User: A phenylalanine flanked by two aspartates marks a loop on a PadR-like family transcriptional regulator from Deinococcus. What does an antibody Fv need at this site?

Target: MPPRMTPQTIAVLLALAQDFDHDHYGFDLLRQTGLQSGTVYPALIRLETHGLVRHFWEEIDPTQAGRPRRRLYRLTASGIELARQLQGRQTGQGVGALA

Starting Fv: VH: EVQLVQSGPELKKPGASVKVSCKASGYTSTGYIMNWVRQAPGQGLEWMGWIRVHNGKPTYADDFKGRFVFSLDTSVSTAYLQISSLKAEDTAVYYCERYFRVSNWGQGTLVTVSS VL: DIQVTQSPSSLSASVGDRVTITCITSTDIVSFVNWYQQKPGKVPKLLISGFFKLQPGVPSRFSGSGSGTDFTLTISSLQPEDVATYYCLQRDPTLYTFGQGTKVEIK

In silico complex, binder last:
Amino acid sequence: MPPRMTPQTIAVLLALAQDFDHDHYGFDLLRQTGLQSGTVYPALIRLETHGLVRHFWEEIDPTQAGRPRRRLYRLTASGIELARQLQGRQTGQGVGALA
Amino acid sequence: EVQLVQSGPELKKPGASVKVSCKASGYTSTGYIMNWVRQAPGQGLEWMGWIRVHNGKPTYADDFKGRFVFSLDTSVSTAYLQISSLKAEDTAVYYCERYFRVSNWGQGTLVTVSS
Amino acid sequence: DIQVTQSPSSLSASVGDRVTITCITSTDIVSFVNWYQQKPGKVPKLLISGFFKLQPGVPSRFSGSGSGTDFTLTISSLQPEDVATYYCLQRDPTLYTFGQGTKVEIK
Repeated sequence: MPPRMTPQTIAVLLALAQDFDHDHYGFDLLRQTGLQSGTVYPALIRLETHGLVRHFWEEIDPTQAGRPRRRLYRLTASGIELARQLQGRQTGQGVGALA
Repeated sequence: EVQLVQSGPELKKPGASVKVSCKASGYTSTGYIMNWVRQAPGQGLEWMGWIRVHNGKPTYADDFKGRFVFSLDTSVSTAYLQISSLKAEDTAVYYCERYFRVSNWGQGTLVTVSS
Repeated sequence: DIQVTQSPSSLSASVGDRVTITCITSTDIVSFVNWYQQKPGKVPKLLISGFFKLQPGVPSRFSGSGSGTDFTLTISSLQPEDVATYYCLQRDPTLYTFGQGTKVEIK
């Protein structure tokens, strides 16, 4: 069952769906959506809570890489299907439309 | 901009092995997949599979399970396709392809297998 | 496995003609269809991805449409530089499948 979606949450979902095959850093989503971190990360949490997104940690050795592991995000199958449905209802405003 | 540079053409005899490299340059993250695509002479494109960069996990199309192995060396930003027990029907151009917002294709590597 | 049937296998049209190329998948899929152009002797180039998004630098005469199992690439006004083979790619979250290709020529 899809959650109610704010325009900002829809924007994050559709940005993930553009490249659904890939794992996304949160930073890439800031660039893609033009939204602030205070908006993108709560949207990712909401999407994950509803089973539309999953996060993964990079599988790197932090010592060899010289940095901490970062979170990556990917749509679930349900997230992809919701994104397709929302894409079909866009009114030409670019990213996402209100339901 | 990401560029993908593949190793040069290979001429092999049946039963040999070949390893095609695909080096990524420019800004790259680990959040993408690398696809491998085959095109036999005069034929269409065939998707062979992908390898997920952040964990090195390959996925193969059914026709490419077995003699075809994808691997990575992330220290040099390079993906590899290895083909063992080469057959004449493996003669083709092999492409690597990365898609993230835009599509980047390697230039292709011709592998010719003849006795 | 998902099968993809692309039609026609070839076509010949005049400059300015509207051209349509169709891909039919064997099942209603969750994922998306990409369209690629391959000019003779060149590497493939992505034209349209995801939600029928035209890629940067691709002329606006190209468009994608479709739903369910039927997907279409349209060239609204064929130009000489559009001579190429066109491929659809079905993108399911676990596997991809190319159509057989459509060779487009100018008569």

Reply: It has to fit that acidic, histidine-bearing loop and the helices beside it. Every structure and effect here is computed, with no experimental confirmation. H: and L: mark the binder's heavy and light chains, target residues have no prefix, and numbering is sequential along each chain. Each step mutates the parent, meaning the best design so far.

User: What affinity change is expected from H:Tyr32 to Ile, H:Tyr99 to Asp, L:Phe51 to Leu and L:Asp92 to Gly?

Reply: A large predicted decrease, so the parent stays. In the parent, both tyrosines contact His22, L:Phe51 rests against Ala17, Ala83, Arg84 and Gln87, and L:Asp92 only grazes Phe20. The variant cannot be placed reliably. Losing aromatic rings may be responsible, but no mutation can be singled out.

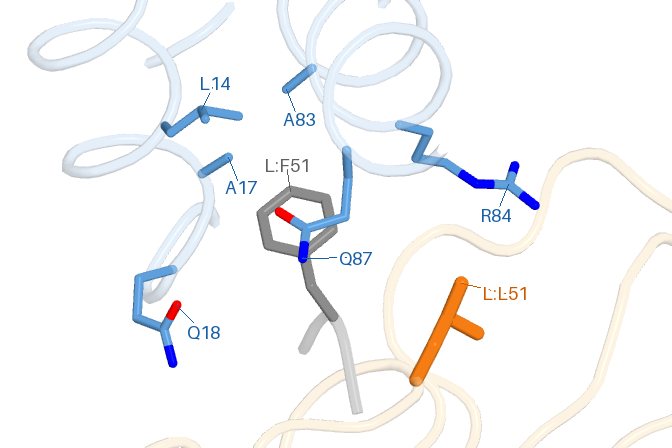
L:Phe51 to Leu overlaid on the parent's pose near Ala17, Ala83 and Gln87, with the old side chain gray, the new one orange and target residues blue. Here and below, any dashes link polar atoms that lie close in one sampled model; a bond that most other predictions lack is treated as absent in the text.

User: What is predicted to happen to binding with L:Arg91 to Asn and L:Pro93 to Lys?

Reply: It probably deteriorates sharply. The parent's L:Arg91 lies against Phe20 and forms a salt bridge with Asp21, while L:Pro93 touches Ile80. No dependable pose emerges, perhaps because asparagine lacks the charge and lysine suits a nonpolar neighbour poorly.

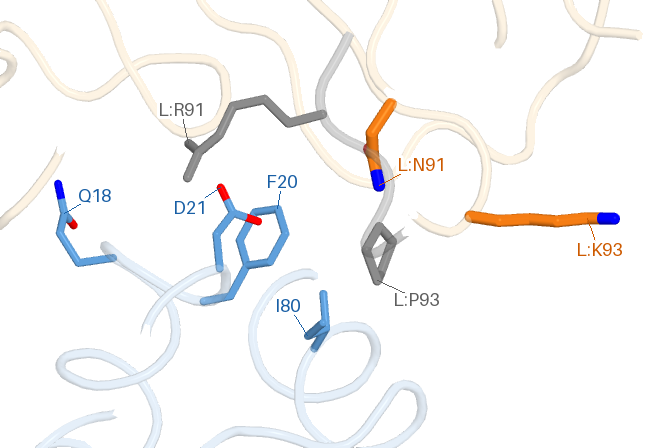
L:Arg91 to Asn and L:Pro93 to Lys, overlaid on the parent's pose near Phe20, Asp21 and Ile80.

User: How do H:Phe100 to Tyr and L:Gly50 to Thr affect the bound state?

Reply: It is predicted to be stabilised, and this becomes the parent. H:Phe100 packs against Asp19 and His22; tyrosine keeps the His22 contact and adds hydrogen bonds to His24 and Asp28. L:Thr50 hydrogen-bonds with Gln18, where glycine has no lasting contact, and L:Ser49 joins in. Either mutation could help by satisfying polar groups.

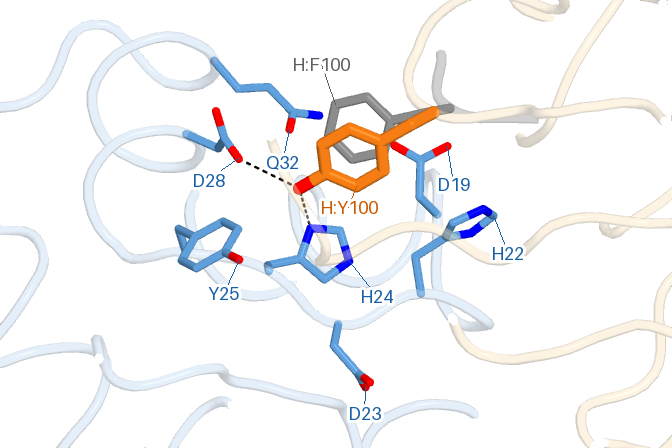
H:Phe100 to Tyr beside His22, His24 and Asp28.

User: Would H:His54 to Arg with L:Thr50 to Gly be expected to raise or lower binding?

Reply: Most likely neither, so the parent stays. Arginine replaces a hydrogen bond to Asp23 with salt bridges to Asp23 and Glu59, but approaches the positive Arg74. Glycine gives up the bonds to Gln18. These effects may cancel, or each may be small.

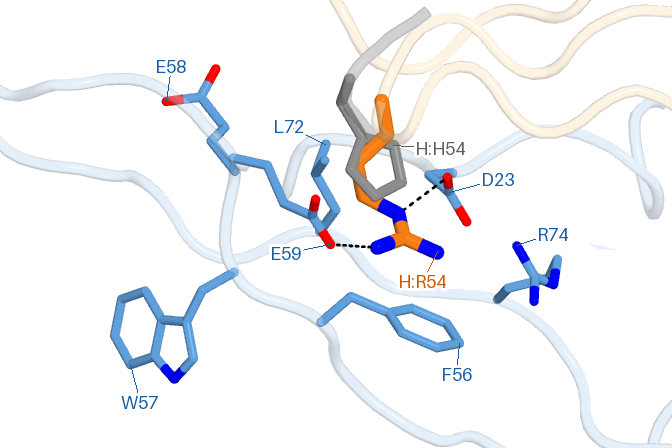
H:His54 to Arg among Asp23, Glu59, Leu72 and Arg74.

User: How is affinity expected to change with H:Thr30 to Tyr and L:Asp92 to Ser?

Reply: A large increase is predicted, and both are carried forward. H:Tyr30 trades threonine's hydrogen bond to Tyr25 for packing against Tyr25 and Arg67. Elsewhere, H:Ser29 bonds to Asp28 and H:Lys57 pairs with Glu59, although some contacts with Asp23 disappear. L:Ser92 hardly meets the target, but removes a negative charge near Asp21. The broader packing, reduced repulsion or both may contribute.

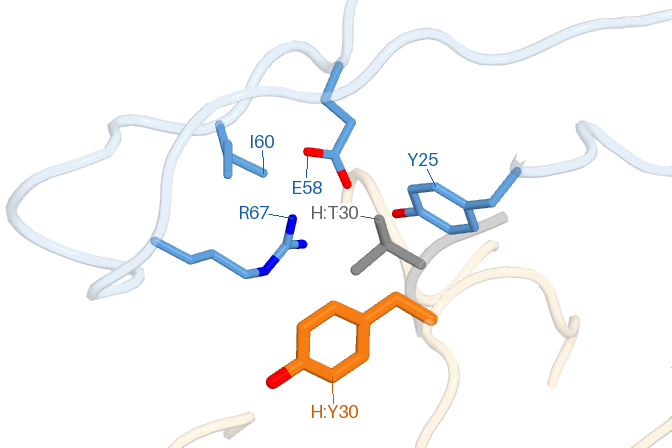
H:Thr30 to Tyr beside Tyr25 and Arg67.

User: What becomes of predicted binding with H:Tyr30 to Thr and H:Tyr100 to Phe?

Reply: It probably deteriorates. Threonine recovers its hydrogen bond to Tyr25 but loses the ring's packing, and phenylalanine cannot bond to His24. Contacts with Asp23 return, apparently without making up the difference.

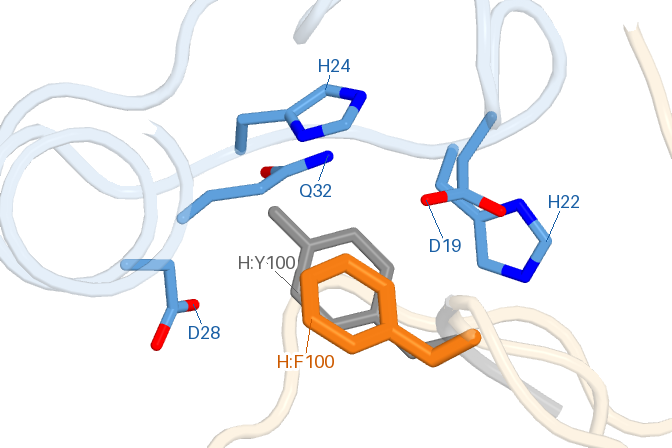
H:Tyr100 to Phe near His22, His24 and Asp28.

User: What is the impact of H:Lys57 to Arg and L:Ser31 to Leu on the bound state?

Reply: Its predicted stability is essentially unaltered, and neither is kept. Arginine makes the same salt bridge to Glu59 as lysine. Leucine leans on Arg84, which serine only brushes, with no evident benefit.

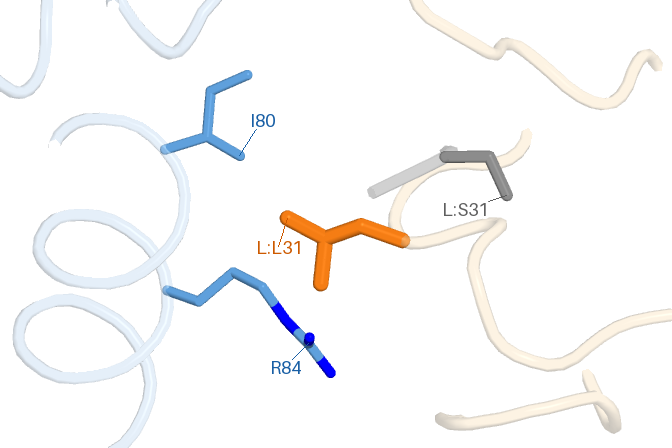
L:Ser31 to Leu near Ile80 and Arg84.

User: Would binding be expected to rise or fall with H:Tyr27 to His, H:Tyr100 to Arg, L:Lys53 to Tyr and L:Arg91 to Phe?

Reply: Fall steeply, most likely. In the parent, H:Tyr27 bonds to Arg31, H:Tyr100 to His24 and L:Arg91 to Asp21, while L:Lys53 scarcely reaches Gln18. The variant has no trustworthy pose, so disruption of those polar contacts is only a plausible explanation.

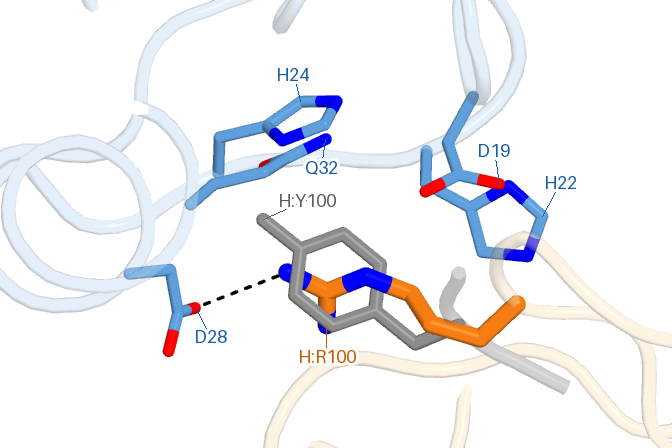
H:Tyr100 to Arg with Asp19, His22, His24 and Asp28.

User: What is the expected affinity change for L:Ser31 to Leu with L:Phe51 to Ala?

Reply: A large computed decrease, with no reliable placement. L:Ser31 is peripheral, and leucine there is tolerated in an earlier step, which points to the alanine. A methyl group probably cannot fill the space that L:Phe51 occupies against Ala17, Ala83 and Gln87.

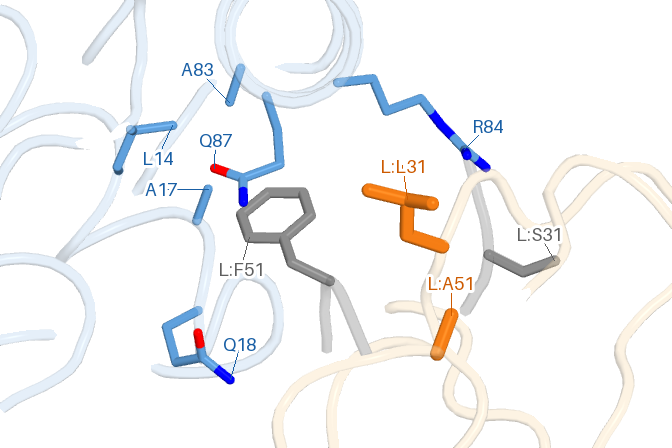
L:Phe51 to Ala and L:Ser31 to Leu, overlaid on the parent's pose near Ala17, Ala83, Arg84 and Gln87.

User: What happens when the binder carries H:Tyr100 to Phe and L:Val30 to Asn?

Reply: Binding is predicted to weaken. Asparagine keeps valine's contact with Ile80 and adds hydrogen bonds to Glu81. However, H:Phe100 loses the bond to His24, and H:Tyr30 stops packing against Tyr25 and Arg67. Those losses seem to outweigh the gains.

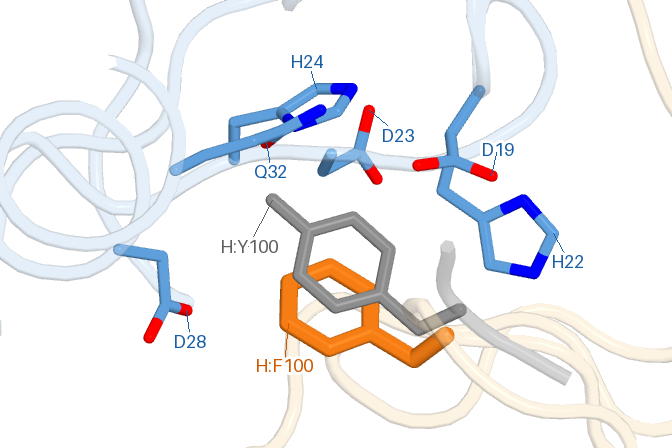
H:Tyr100 to Phe among His22, Asp23, His24 and Asp28.

User: How does the bound state respond to H:Tyr100 to Phe with L:Phe51 to Ala?

Reply: It is predicted to be strongly destabilised. The hydroxyl that serves His24 and the ring that meets the helices both go, and the pose is uncertain. Other variants with H:Phe100 suffer less, which again casts suspicion on L:Ala51.

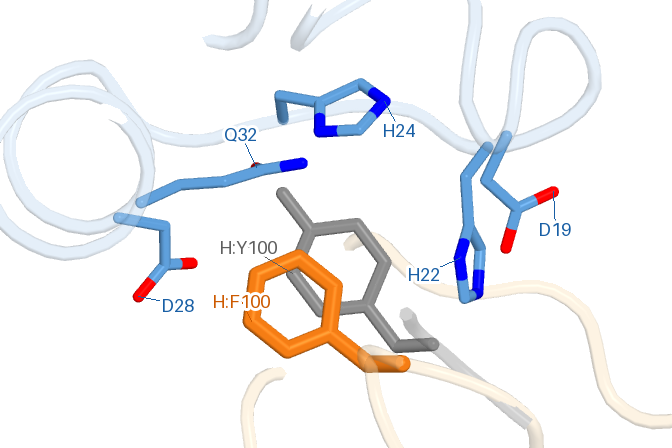
H:Tyr100 to Phe with Asp19, His24 and Gln32.

User: Would H:Tyr32 to Phe, H:Arg101 to Ser, H:Val102 to Ser and L:Ile29 to Thr be predicted to raise or lower binding?

Reply: Raise it, most likely, and all four enter the parent. H:Ser101 keeps the backbone bond to Asp19, adds hydrogen bonds to Asp19 and Gln32, and removes a positive charge near Arg31. That is an appealing explanation, though no variant isolates it. Either ring at H:32 only skims His22, neither residue at H:102 makes steady contact, and L:Thr29 loses a backbone bond to Arg84.

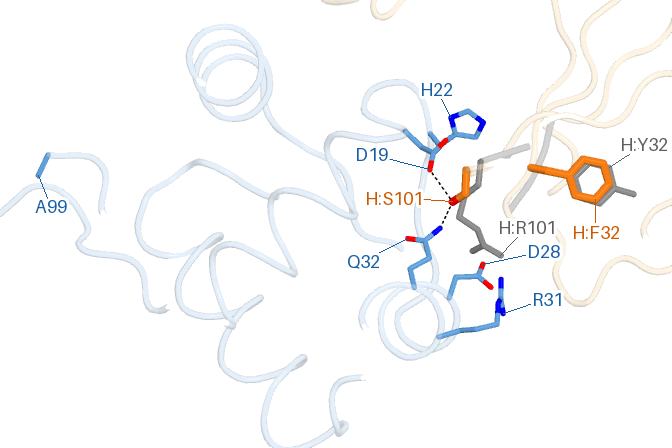
H:Arg101 to Ser and H:Tyr32 to Phe near Asp19, His22, Arg31 and Gln32.

User: What affinity change is expected for H:Asn55 to Arg and L:Ser92 to Val?

Reply: A predicted decrease. Asparagine hardly reaches Glu59, whereas arginine bridges to Asp23 and Glu59 but sits near Arg74. The pose shifts, and H:Ser29 loses Tyr25, Phe27 and Asp28. L:Val92 remains as marginal as serine, so repulsion or displacement may cost more than the salt bridges return.

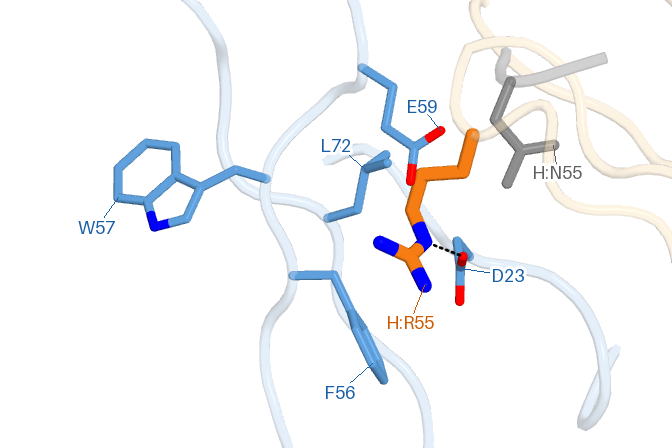
H:Asn55 to Arg beside Asp23, Glu59 and Leu72.

User: How does modelled binding fare with H:Phe32 to Tyr, H:His54 to Arg, H:Tyr100 to Phe and L:Val30 to Asn?

Reply: It probably deteriorates. H:Arg54 again gains salt bridges close to Arg74, H:Tyr32 changes little, and L:Asn30 picks up Ile80. H:Phe100 retains only His22, losing hydrogen bonds to His24 and Gln32. Every step removing this hydroxyl is predicted to bind less well, although always alongside other mutations.

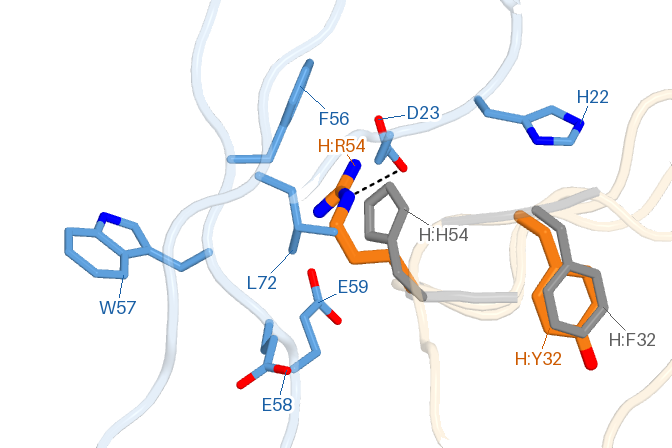
H:His54 to Arg and H:Phe32 to Tyr near His22, Asp23 and Glu59, with the parent overlaid on the new pose.

User: How would you characterise the bound state with H:Ile33 to Trp, L:Phe32 to His, L:Ser49 to Asn and L:Phe52 to Leu?

Reply: Greatly destabilised, by prediction. Tryptophan adds Asp21 to isoleucine's contact with His22, but the light chain gives up much more. L:His32 loses the packing against Phe20, Ala83, Arg84 and Gln87, L:Leu52 leaves Gln87 and Gln90, and L:Asn49 drops the bond to Gln18. This retreat from the helices plausibly explains the result.

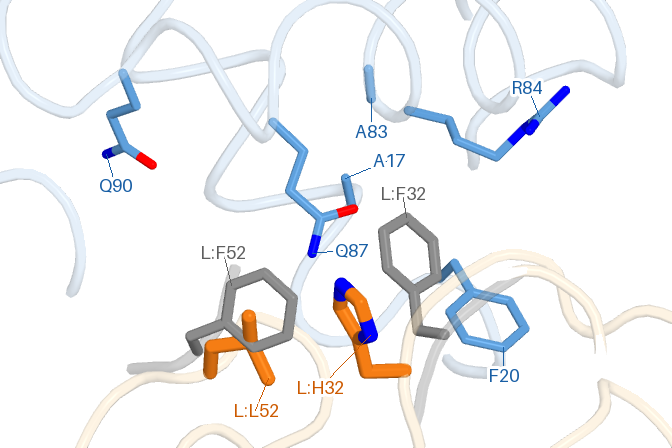
L:Phe32 to His and L:Phe52 to Leu near Phe20, Arg84, Gln87 and Gln90.

User: Relative to the parent, would H:His54 to Asn with H:Ser101 to Tyr be expected to raise or lower binding?

Reply: Lower it, most likely. Asparagine exchanges the hydrogen bond to Asp23 for one to the backbone of Glu59. H:Tyr101 abandons serine's bonds to Asp19 and Gln32 and reaches His24 and Asp28, where it may compete with H:Tyr100. Either mutation could be responsible.

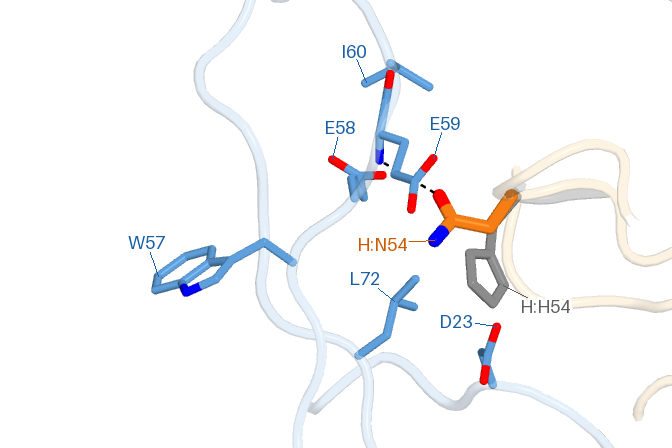
H:His54 to Asn near Asp23, Glu59 and Leu72, with the parent overlaid on the new pose.

User: Which design comes out best?

Reply: The current parent, which is predicted to bind far better than the start and has a confidently modelled interface. It carries H:Thr30 to Tyr, H:Tyr32 to Phe, H:Phe100 to Tyr, H:Arg101 to Ser, H:Val102 to Ser, L:Ile29 to Thr, L:Gly50 to Thr and L:Asp92 to Ser.

Final Fv: VH: EVQLVQSGPELKKPGASVKVSCKASGYTSYGFIMNWVRQAPGQGLEWMGWIRVHNGKPTYADDFKGRFVFSLDTSVSTAYLQISSLKAEDTAVYYCERYYSSSNWGQGTLVTVSS VL: DIQVTQSPSSLSASVGDRVTITCITSTDTVSFVNWYQQKPGKVPKLLISTFFKLQPGVPSRFSGSGSGTDFTLTISSLQPEDVATYYCLQRSPTLYTFGQGTKVEIK

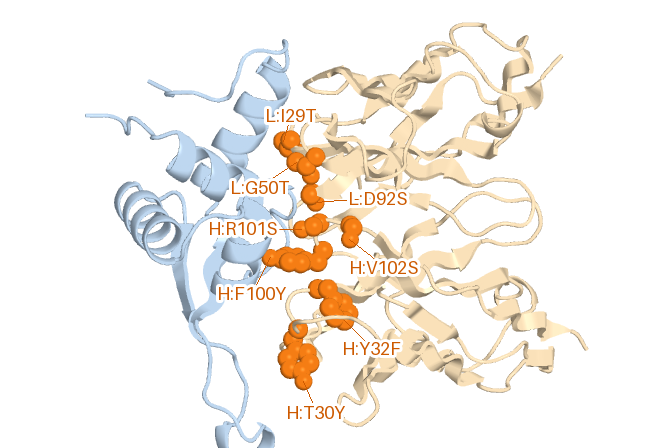
The final complex, with the target pale blue, the binder pale orange and side chains that differ from the start as orange spheres.

User: So what does this target want from a binder?

Reply: On the heavy chain, the predictions favour tyrosine at H:100, combining packing against His22 with hydrogen bonds to His24 and Gln32. They also favour an aromatic ring at H:30 against Tyr25 and Arg67, and a small polar residue at H:101 beside Asp19.

On the light chain, they favour phenylalanines at L:32, L:51 and L:52 against the helices, arginine at L:91 for Phe20 and Asp21, and small hydroxyl-bearing residues near Gln18. Because the mutations come in groups, these individual roles are inferences.

The predictions argue against shrinking those rings, removing the H:Tyr100 hydroxyl or neutralising L:Arg91. Extra arginines near Arg74 bring no predicted gain in the combinations tried, even when they form salt bridges.